# Editing a minibinder against a sigma-54 factor interaction domain-containing protein

The starting design was an 85-residue helical minibinder that rested its first and fourth helices against a sigma-54 factor interaction domain-containing protein from Methylocucumis oryzae.

Target sequence: MFTVILPPLRERREDIIPLAKFFLDKHAREFGFGYQGMAQDAEQCLMAYPWPGNVRELENMMERAIVLSGGKTVEIEHLPADILEDKQTKQAPTLQQNLLDTGLNLQVEQLEKRLIQEALNKTGDNKAKAAQLLAISERSLWYKIKKYF

Starting binder sequence: QEEDVSPDELLYISYKIIKRVRKEGITSRKEFLRLISRMREAAYNPYEKEAYRMVERIVKEDGLSLDEAIEFLKELARFILEAKQ

Predicted structure:
């Protein structure tokens, strides 16, 4: 078997954004999403990253981003933490470790309650199926239902 | 008592699994579980690995057929996307 070796993306940085857009469009079509573009700050993160996994890593990142965005504009939060660490974002250090505990807990509770409500609605209040949909045990679901409802 | 896998990872791997099942023509539960195991081993991200592990566990413990596993993944993905509104 013969393998063609391509130069790494860090040596052809002008290809990063065109390839990223190509992969976003390709995977959007495959998943049935619209593609509405990528925010400029997200593009800057892609340009700054060294791409140790080359084109395969770029495609995987764009595939993930289009799924997480649901076909809306790809924003910086749809990119993995690895790209953020290389960019060295200074605005949001590790705040969740210190001062966000109460706010984070409230946000987690509200999301969890909404997910449980939606799972029960979709399964016609079948708790066994709702627990499967939520990827938790029936016992855990019962405790959460009692906690929130 | 470990942290649950994040909804983002579950959403992403659900779409990846469904796409690979279609592209590889997977038609049996045994092939499906082998596919998930391969995708888990190939994942770089430990959180992604844990998401695959969770799906494997659910399919095995609940005895899901291939069709039931695919339907489960589709419903899970739709559920997470709708919750992000």
């Amino acid at each position: 078997m013969f393998t063609v070796i391509l130069p790494p993306l860090r040596e052809r940085r002008e290809d990063i954004i065109p390839l990223a857009k190509f992969f976003l469009d390709k995977h959007a079509r495959e998943f049935g999403f619209g593609y509405q573009g990528m925010a400029q700050d997200a593009e800057q993160c892609l340009m700054a990253y060294p791409w140790p996994g080359n084109v395969r890593e770029l495609e995987n990142m764009m595939e993930r981003a289009i799924v997480l965005s649901g076909g809306k504009t790809v924003e910086i939060e749809h990119l993995p933490a690895d790209i953020l660490e290389d960019k060295q974002t200074k605005q949001a250090p590790t705040l969740q470790q210190n001062l966000l505990d109460t706010g984070l807990n409230l946000q987690v509770e509200q999301l969890e309650k909404r997910l449980i409500q939606e799972a029960l609605n979709k399964t016609g209040d079948n708790k066994a199926k709702a627990a499967q949909l939520l990827a938790i045990s029936e016992r855990s679901l019962w405790y959460k239902i009692k906690k929130y409802f | 008592q470990e942290e649950d896998v994040s909804p983002d990872e579950l959403l992403y791997i659900s779409y990846k699994i469904i796409k690979r099942v279609r592209k590889e023509g997977i038609t049996s539960r045994k092939e499906f579980l082998r596919l998930i195991s391969r995708m888990r081993e190939a994942a770089y991200n430990p959180y992604e690995k844990e998401a695959y592990r969770m799906v494997e566990r659910i399919v095995k413990e609940d005895g899901l057929s291939l069709d039931e596993a695919i339907e489960f993944l589709k419903e899970l993905a739709r559920f997470i996307l709708e919750a992000k509104q």

On binder helix 1, Asp8, Leu11 and Tyr15 covered a hydrophobic patch formed by target Phe31, Phe33, Val67 and Leu68, while Glu9, Tyr12 and Lys19 engaged its charged neighbours. From helix 4, Leu81 touched target Phe33, and Phe79 reached target Leu115 and Leu134. All structures and binding effects here are a model's presumably reasonable guesses, not measurements.

## 1. Lys16Arg/Phe79Leu

Binder Lys16 grazed target Glu63, and Phe79 lay against target Leu115 and Leu134. The edits had essentially no effect on predicted binding, so the starting design remained the baseline, the best design so far. The binder sat differently, and the smaller Leu79 made no lasting contact.

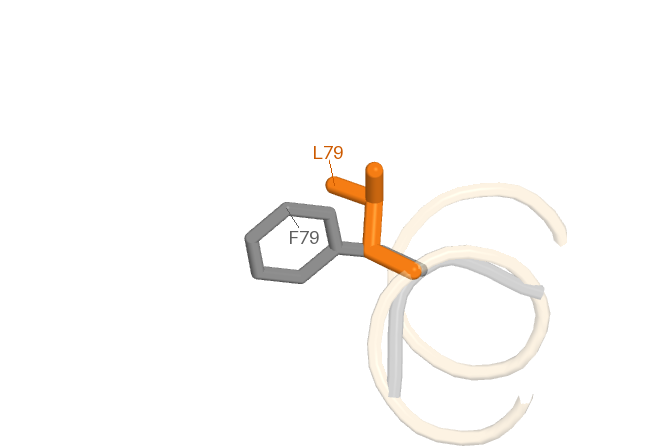
Phe79Leu, with the old binder laid onto the new pose: old side chain gray, new orange, and no target residue (blue elsewhere) near enough to draw. These views use one predicted model apiece and draw its polar contacts as dashes; the description keeps to bonds found in a majority of the models.

## 2. Glu9Thr/Lys84Phe

Binder Glu9 formed a salt bridge with target Arg64, and Lys84 brushed target Leu68. For this variant, modelled binding deteriorated. The binder could not be placed reliably, perhaps because neutral threonine cannot preserve the salt bridge.

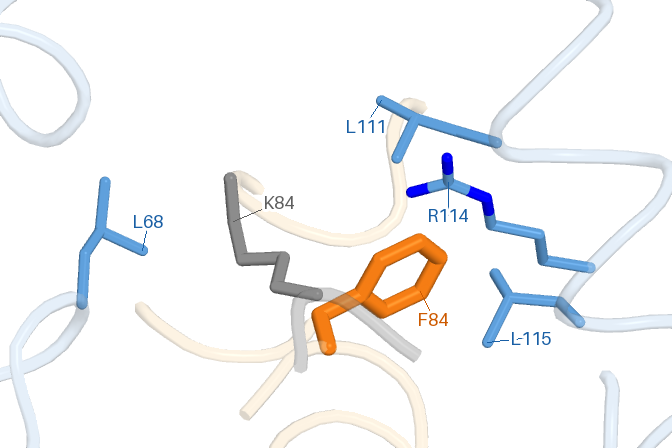
Lys84Phe with target Leu68, Leu111, Arg114 and Leu115.

## 3. Asp8Tyr/Tyr12Leu

Binder Asp8 touched target Leu68, while Tyr12 hydrogen-bonded to target Glu63 and leaned on Arg64 beside it. Under these edits, predicted affinity went down, and the pose became uncertain. Leucine cannot supply that hydrogen bond, although either edit could have been responsible.

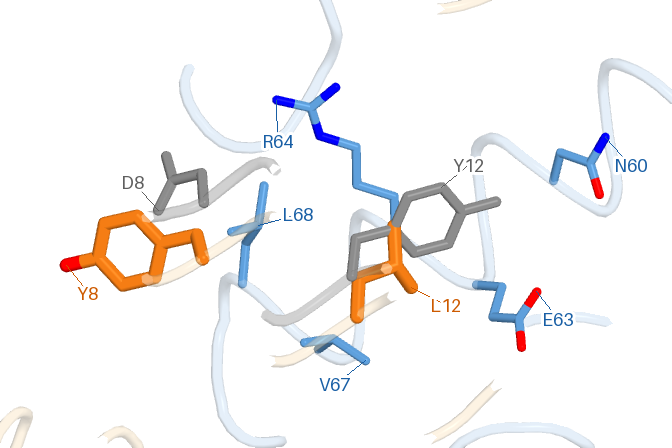
Asp8Tyr/Tyr12Leu with target Glu63, Arg64, Val67 and Leu68.

## 4. Ala83Arg/Lys84Glu

Binder Ala83 just reached target Leu111 and Arg114, and Lys84 skimmed target Leu68. The pair weakened predicted binding, leaving no dependable pose. Repulsion between the new arginine and target Arg114 may have contributed.

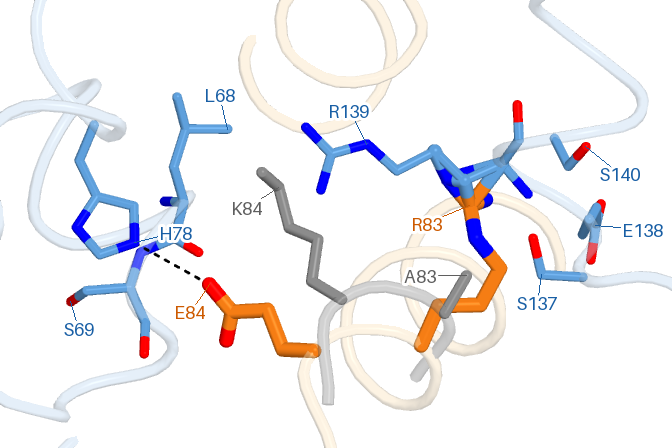
Ala83Arg/Lys84Glu with target Leu68, His78, Glu138 and Arg139.

## 5. Asp8Phe/Phe79Thr

Binder Asp8 rested on target Leu68, and Phe79 on target Leu115 and Leu134. Binding of this variant was expected to deteriorate. Its placement was unclear, but small, polar threonine plausibly suited those leucines poorly.

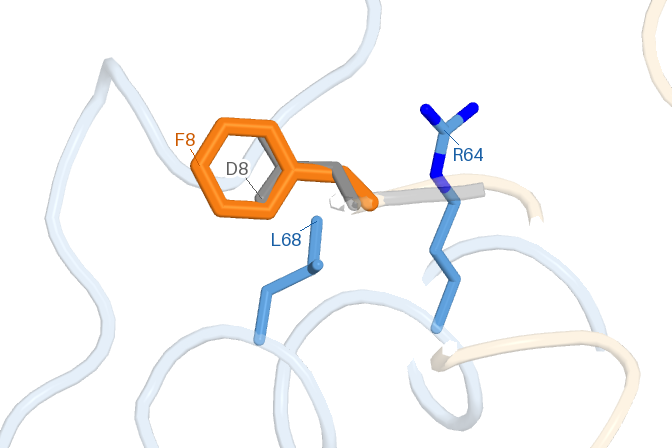
Asp8Phe with target Arg64 and Leu68.

## 6. Glu9Gln/Arg22Ser/Asp62His/Arg78Tyr

Of these binder residues, only Glu9 had a steady partner, target Arg64. Under the edits, computed affinity fell, and no clear pose emerged. As in design 2, neutralizing position 9 was a possible cause.

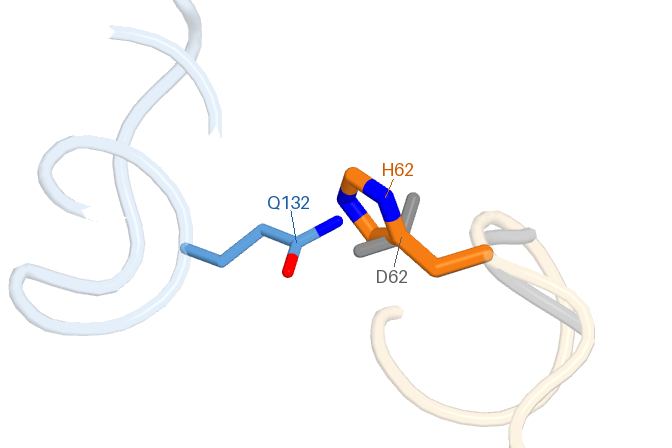
Asp62His, laid onto the baseline pose, with target Gln132.

## 7. Leu76Met/Ala83Lys

Binder Leu76 had no consistent contact, and Ala83 lightly touched target Leu111 and Arg114. The edits weakened modelled binding and left the arrangement uncertain. As in design 4, a positive charge near target Arg114 may have been unwelcome.

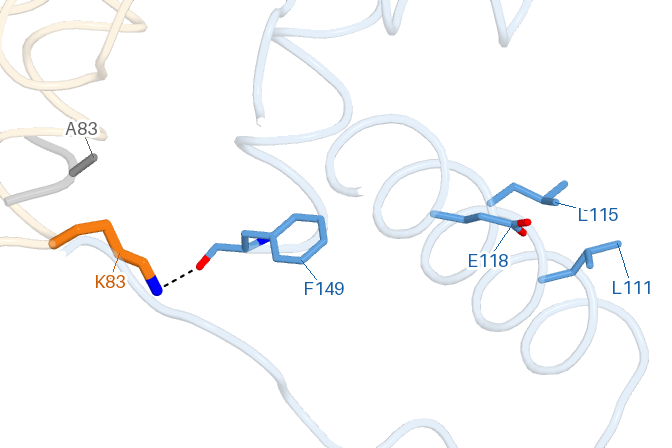
Ala83Lys with target Leu111, Leu115, Glu118 and Phe149.

## 8. Tyr12Glu/Lys19Leu

Binder Tyr12 hydrogen-bonded to target Glu63, while Lys19 formed salt bridges with target Glu30 and Glu63 and lay against Phe31. For this variant, predicted binding deteriorated, with no trustworthy pose. Adding an acid and removing a base probably suited those glutamates badly.

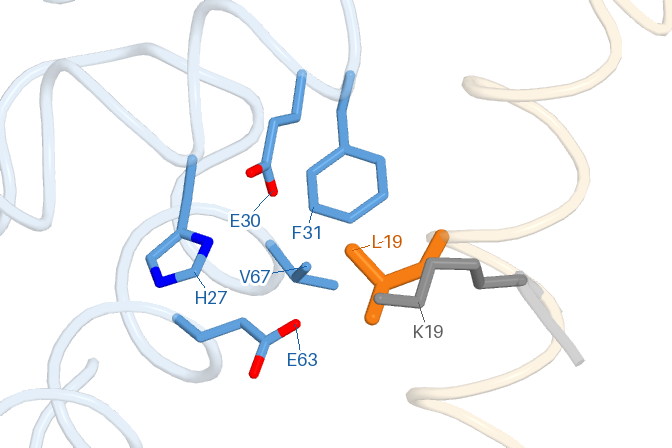
Lys19Leu with target His27, Glu30, Phe31 and Glu63.

## 9. Glu9Ser/Tyr15Phe/Lys19Arg/Lys84Tyr

Binder Glu9 and Lys19 supplied salt bridges, Tyr15 covered target Phe31, Phe33 and Val67, and Lys84 grazed target Leu68. Under these edits, expected affinity dropped, and placement was unreliable. Binder Glu9 had again been removed, though never alone, so its role remained unproven.

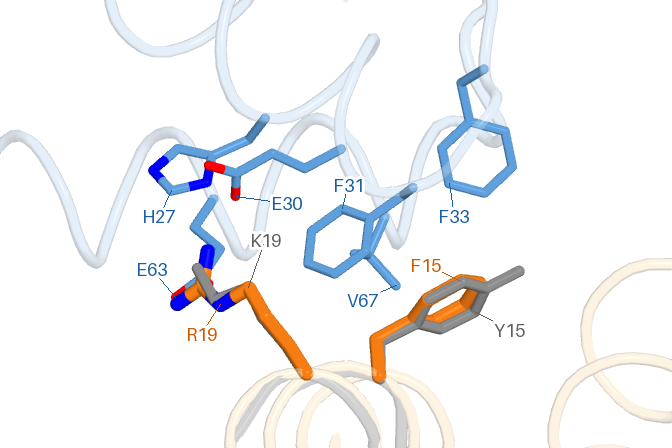
Tyr15Phe/Lys19Arg, laid onto the baseline pose, with target Glu30, Phe31, Phe33 and Glu63.

## 10. Tyr12Asn/Lys84Arg

Binder Tyr12 lay across target Glu63 and Arg64, and Lys84 just reached target Leu68. The pair weakened computed binding, and the pose was unresolved. Asparagine may have been too short to replace tyrosine in the starting arrangement.

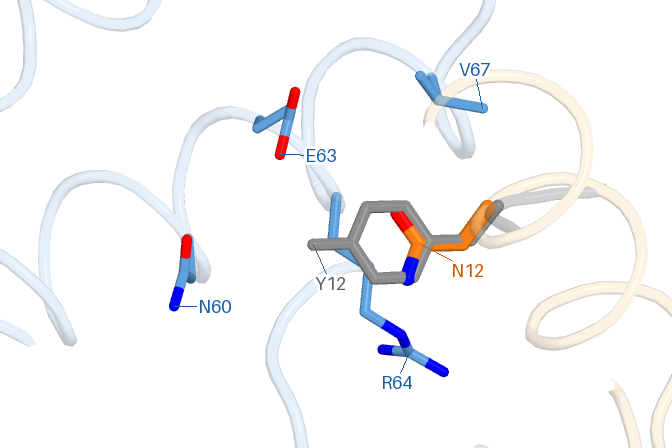
Tyr12Asn, laid onto the baseline pose, with target Asn60, Glu63, Arg64 and Val67.

## 11. Glu48Gln/Leu76Arg

Neither binder residue touched the target consistently. For this variant, predicted binding improved, and it became the baseline.

Binder Arg76 now lay against target Ala135, while Gln48 still had no steady partner. The pose shifted, bringing binder Pro7 onto target Leu115 and binder Phe79 onto target Lys122. Arginine's long reach may have helped, although the edits were not tested separately.

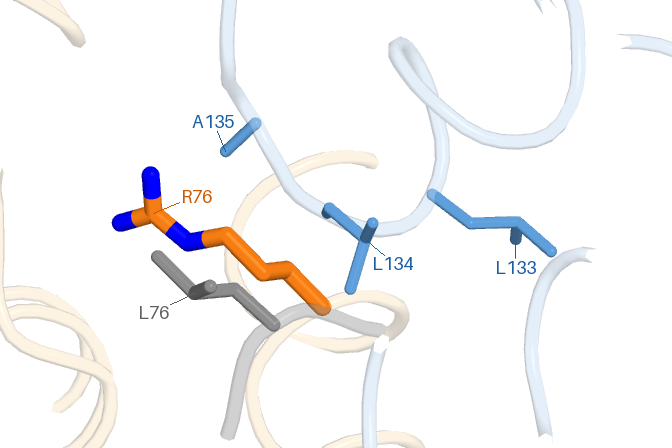
Leu76Arg with target Leu133, Leu134 and Ala135.

## 12. Asp8Tyr/Tyr12Arg/Tyr15Met/Lys84Met

In the new baseline, binder Asp8 touched target Leu68, and Tyr12 kept its hydrogen bond to target Glu63. Binder Tyr15 covered target Phe31, Phe33 and Val67, and Lys84 met target Leu111. Under these edits, modelled affinity went up, and all four were carried forward.

The pose shifted again. Binder Tyr8 settled on target Val108 and Leu111, Met84 on target Leu111, and Met15 on target Phe31 and Glu63, while Arg12 had no lasting contact. Binder Glu2 and Glu3 gained hydrogen bonds to target Ser140 and Lys144, respectively, but binder Glu9 and Leu11 lost their partners. Better hydrophobic coverage around target Leu111 may have outweighed those losses. Asp8Tyr had also appeared in design 3, a reminder to judge edits in context.

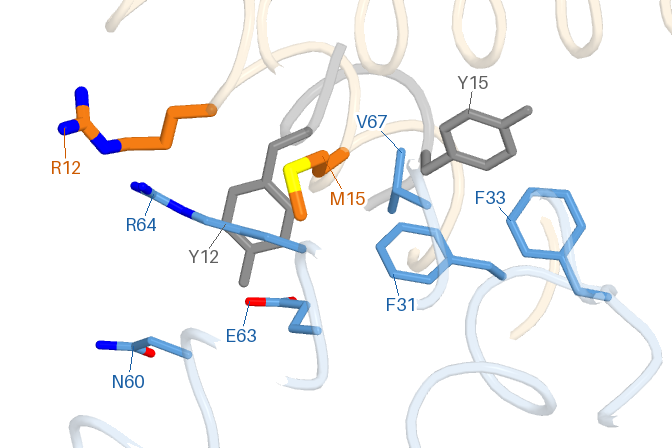
Tyr12Arg/Tyr15Met with target Phe31, Phe33, Glu63 and Arg64.

## 13. Ile18Leu/Asp62Glu

Binder Ile18 rested on target Phe31, and Asp62 had no stable contact. The edits weakened predicted binding. Binder Leu18 still met target Phe31, and Glu62 grazed target Gln132. However, binder Arg22 moved from target Phe31 to Glu30, and binder Lys74 lost its hydrogen bond to the Phe31 backbone. Leucine's different branching may have disturbed the local fit.

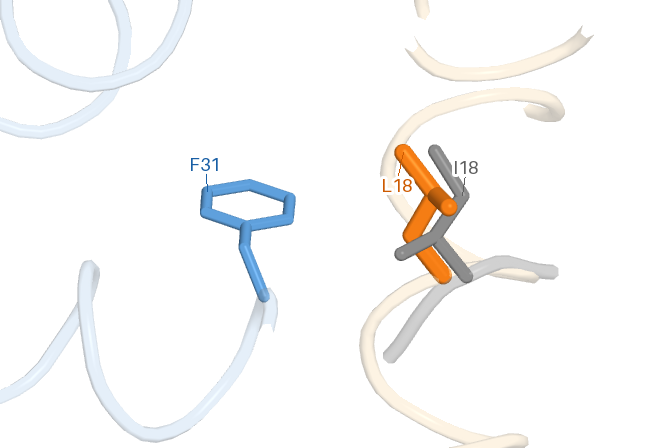
Ile18Leu with target Phe31.

## 14. Met54Ile/Arg78Gln

Binder Met54 touched target Ile136, and Arg78 lay on target Leu68. For this variant, computed binding deteriorated. Binder Ile54 met target Ala135, and Gln78 hydrogen-bonded to the backbone of target Val67. Binder Glu2 released target Ile136, Ser137 and Ser140, while binder Asp4 picked up Ser140. The new hydrogen bonds may not have compensated for less coverage of target Leu68.

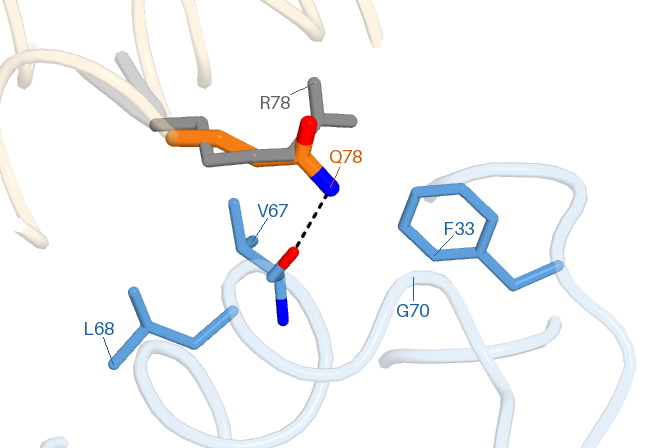
Arg78Gln with target Phe33, Val67, Leu68 and Gly70.

## 15. Leu10Glu/Met15Ile/Asp62Tyr/Lys74Ser

Binder Leu10 and Asp62 lacked steady partners. Met15 touched target Phe31 and Glu63, while Lys74 engaged target Phe33 and the Phe31 backbone. These edits greatly weakened predicted binding, leaving no reliable pose. Shorter side chains at 15 and 74 may have uncovered the aromatic patch.

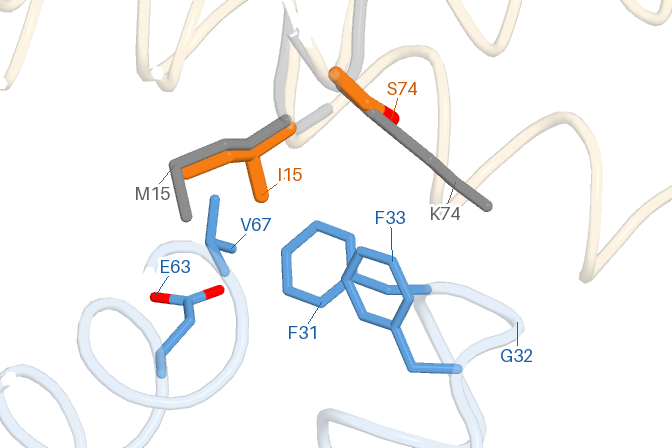
Met15Ile/Lys74Ser, laid onto the baseline pose, with target Phe31, Phe33 and Glu63.

## 16. Glu3Ser/Tyr8Phe/Leu81Trp/Gln85Phe

Binder Glu3 engaged target Arg139, Tyr143 and Lys144, and Tyr8 covered target Val108 and Leu111. Binder Leu81 nestled against target Arg64, Val67 and Leu68, while Gln85 met target Leu68 and the Glu77 backbone. For this variant, modelled binding deteriorated sharply, and placement was uncertain. Crowding by tryptophan or lost polar contacts could have been responsible.

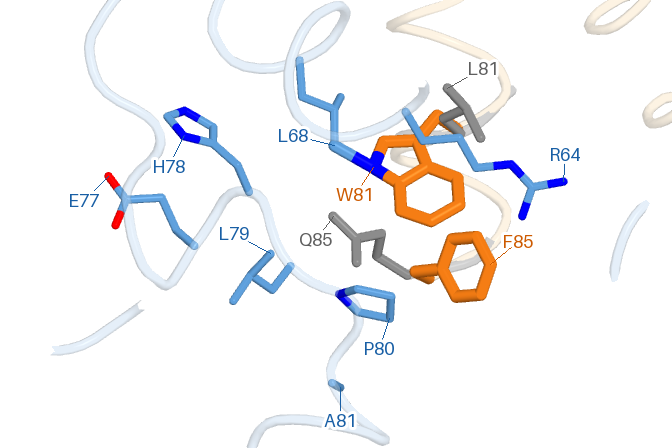
Leu81Trp/Gln85Phe with target Arg64, Leu68, Glu77 and Pro80.

## 17. Ser6Asn/Met54Ala

Binder Ser6 touched target Val108, and Met54 touched target Ile136. Under these edits, predicted affinity rose, giving a new baseline. Binder Asn6 stayed on target Val108, and Ala54 met target Ala135. Binder Glu2 lost the same contacts as in design 14, so that loss alone was unlikely to explain the earlier decline. Alanine may have fitted this target loop more easily than methionine or isoleucine.

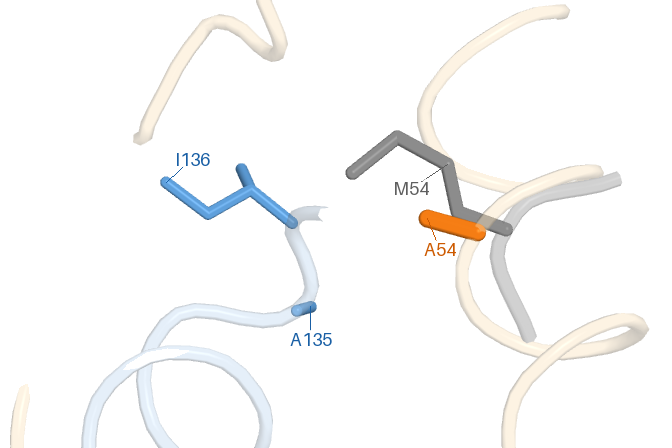
Met54Ala with target Ala135 and Ile136.

## 18. Phe72Leu/Ala83Val

Binder Phe72 skimmed target Gln132, while Ala83 touched target Leu115 and hydrogen-bonded through its backbone to target Arg114. The pair greatly improved predicted binding and was kept.

Binder Leu72 now rested on target Gln132. Val83 retained the hydrogen bond and pressed against target Arg114, Leu115 and Glu118. Binder Glu82 gained target Leu68, while binder Lys74 lost its bond to target Phe31. Valine plausibly filled space without the length and charge of arginine or lysine, though Leu72 may share the credit.

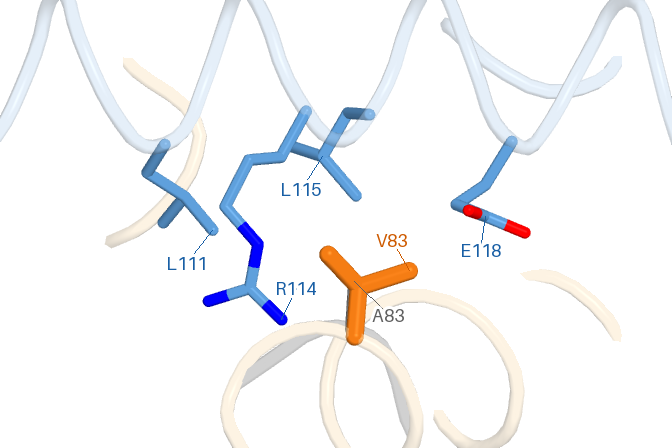
Ala83Val with target Leu111, Arg114, Leu115 and Glu118.

## What the target wants from a binder

Design 18 was the best overall, with far better predicted binding than the start. It carried Ser6Asn/Asp8Tyr/Tyr12Arg/Tyr15Met/Glu48Gln/Met54Ala/Phe72Leu/Leu76Arg/Ala83Val/Lys84Met, and its interface was modelled with confidence.

Final binder sequence: QEEDVNPYELLRISMKIIKRVRKEGITSRKEFLRLISRMREAAYNPYQKEAYRAVERIVKEDGLSLDEAIELLKERARFILEVMQ

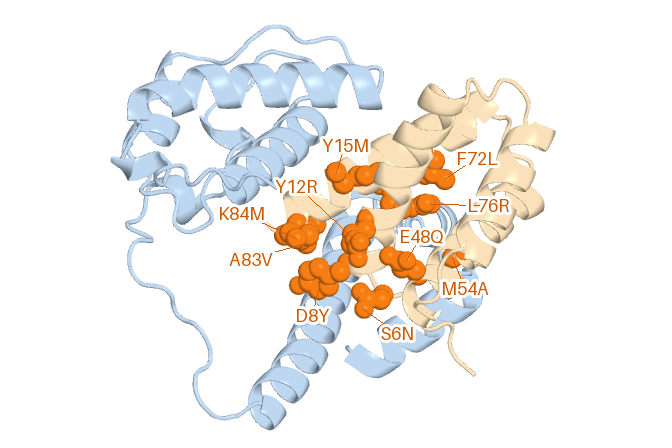
The final complex, with the target pale blue, the binder pale orange and side chains that differ from the start as orange spheres.

The predictions favored hydrophobic coverage of the target helix bearing Val108, Leu111 and Leu115, supplied by binder Pro7, Tyr8, Phe79, Ile80, Val83 and Met84. Along target Gln132 to Ala135, they favored a small residue at binder position 54, leucine at 72 and a long hydrogen-bond donor at 76, where arginine reached the target backbone.

Around target Phe31, the favored design used nonpolar binder Met15 and Ile18, with positive Lys19 pairing with target Glu30 and Glu63. Binder Arg78 and Leu81 covered target Leu68.

The predictions disfavored designs with a positive charge at binder position 83, threonine at 79, tryptophan at 81, no charge at 19, or shorter side chains at 74 or 78. Because every edit came with others, these preferences are firmer for the combinations than for any single residue.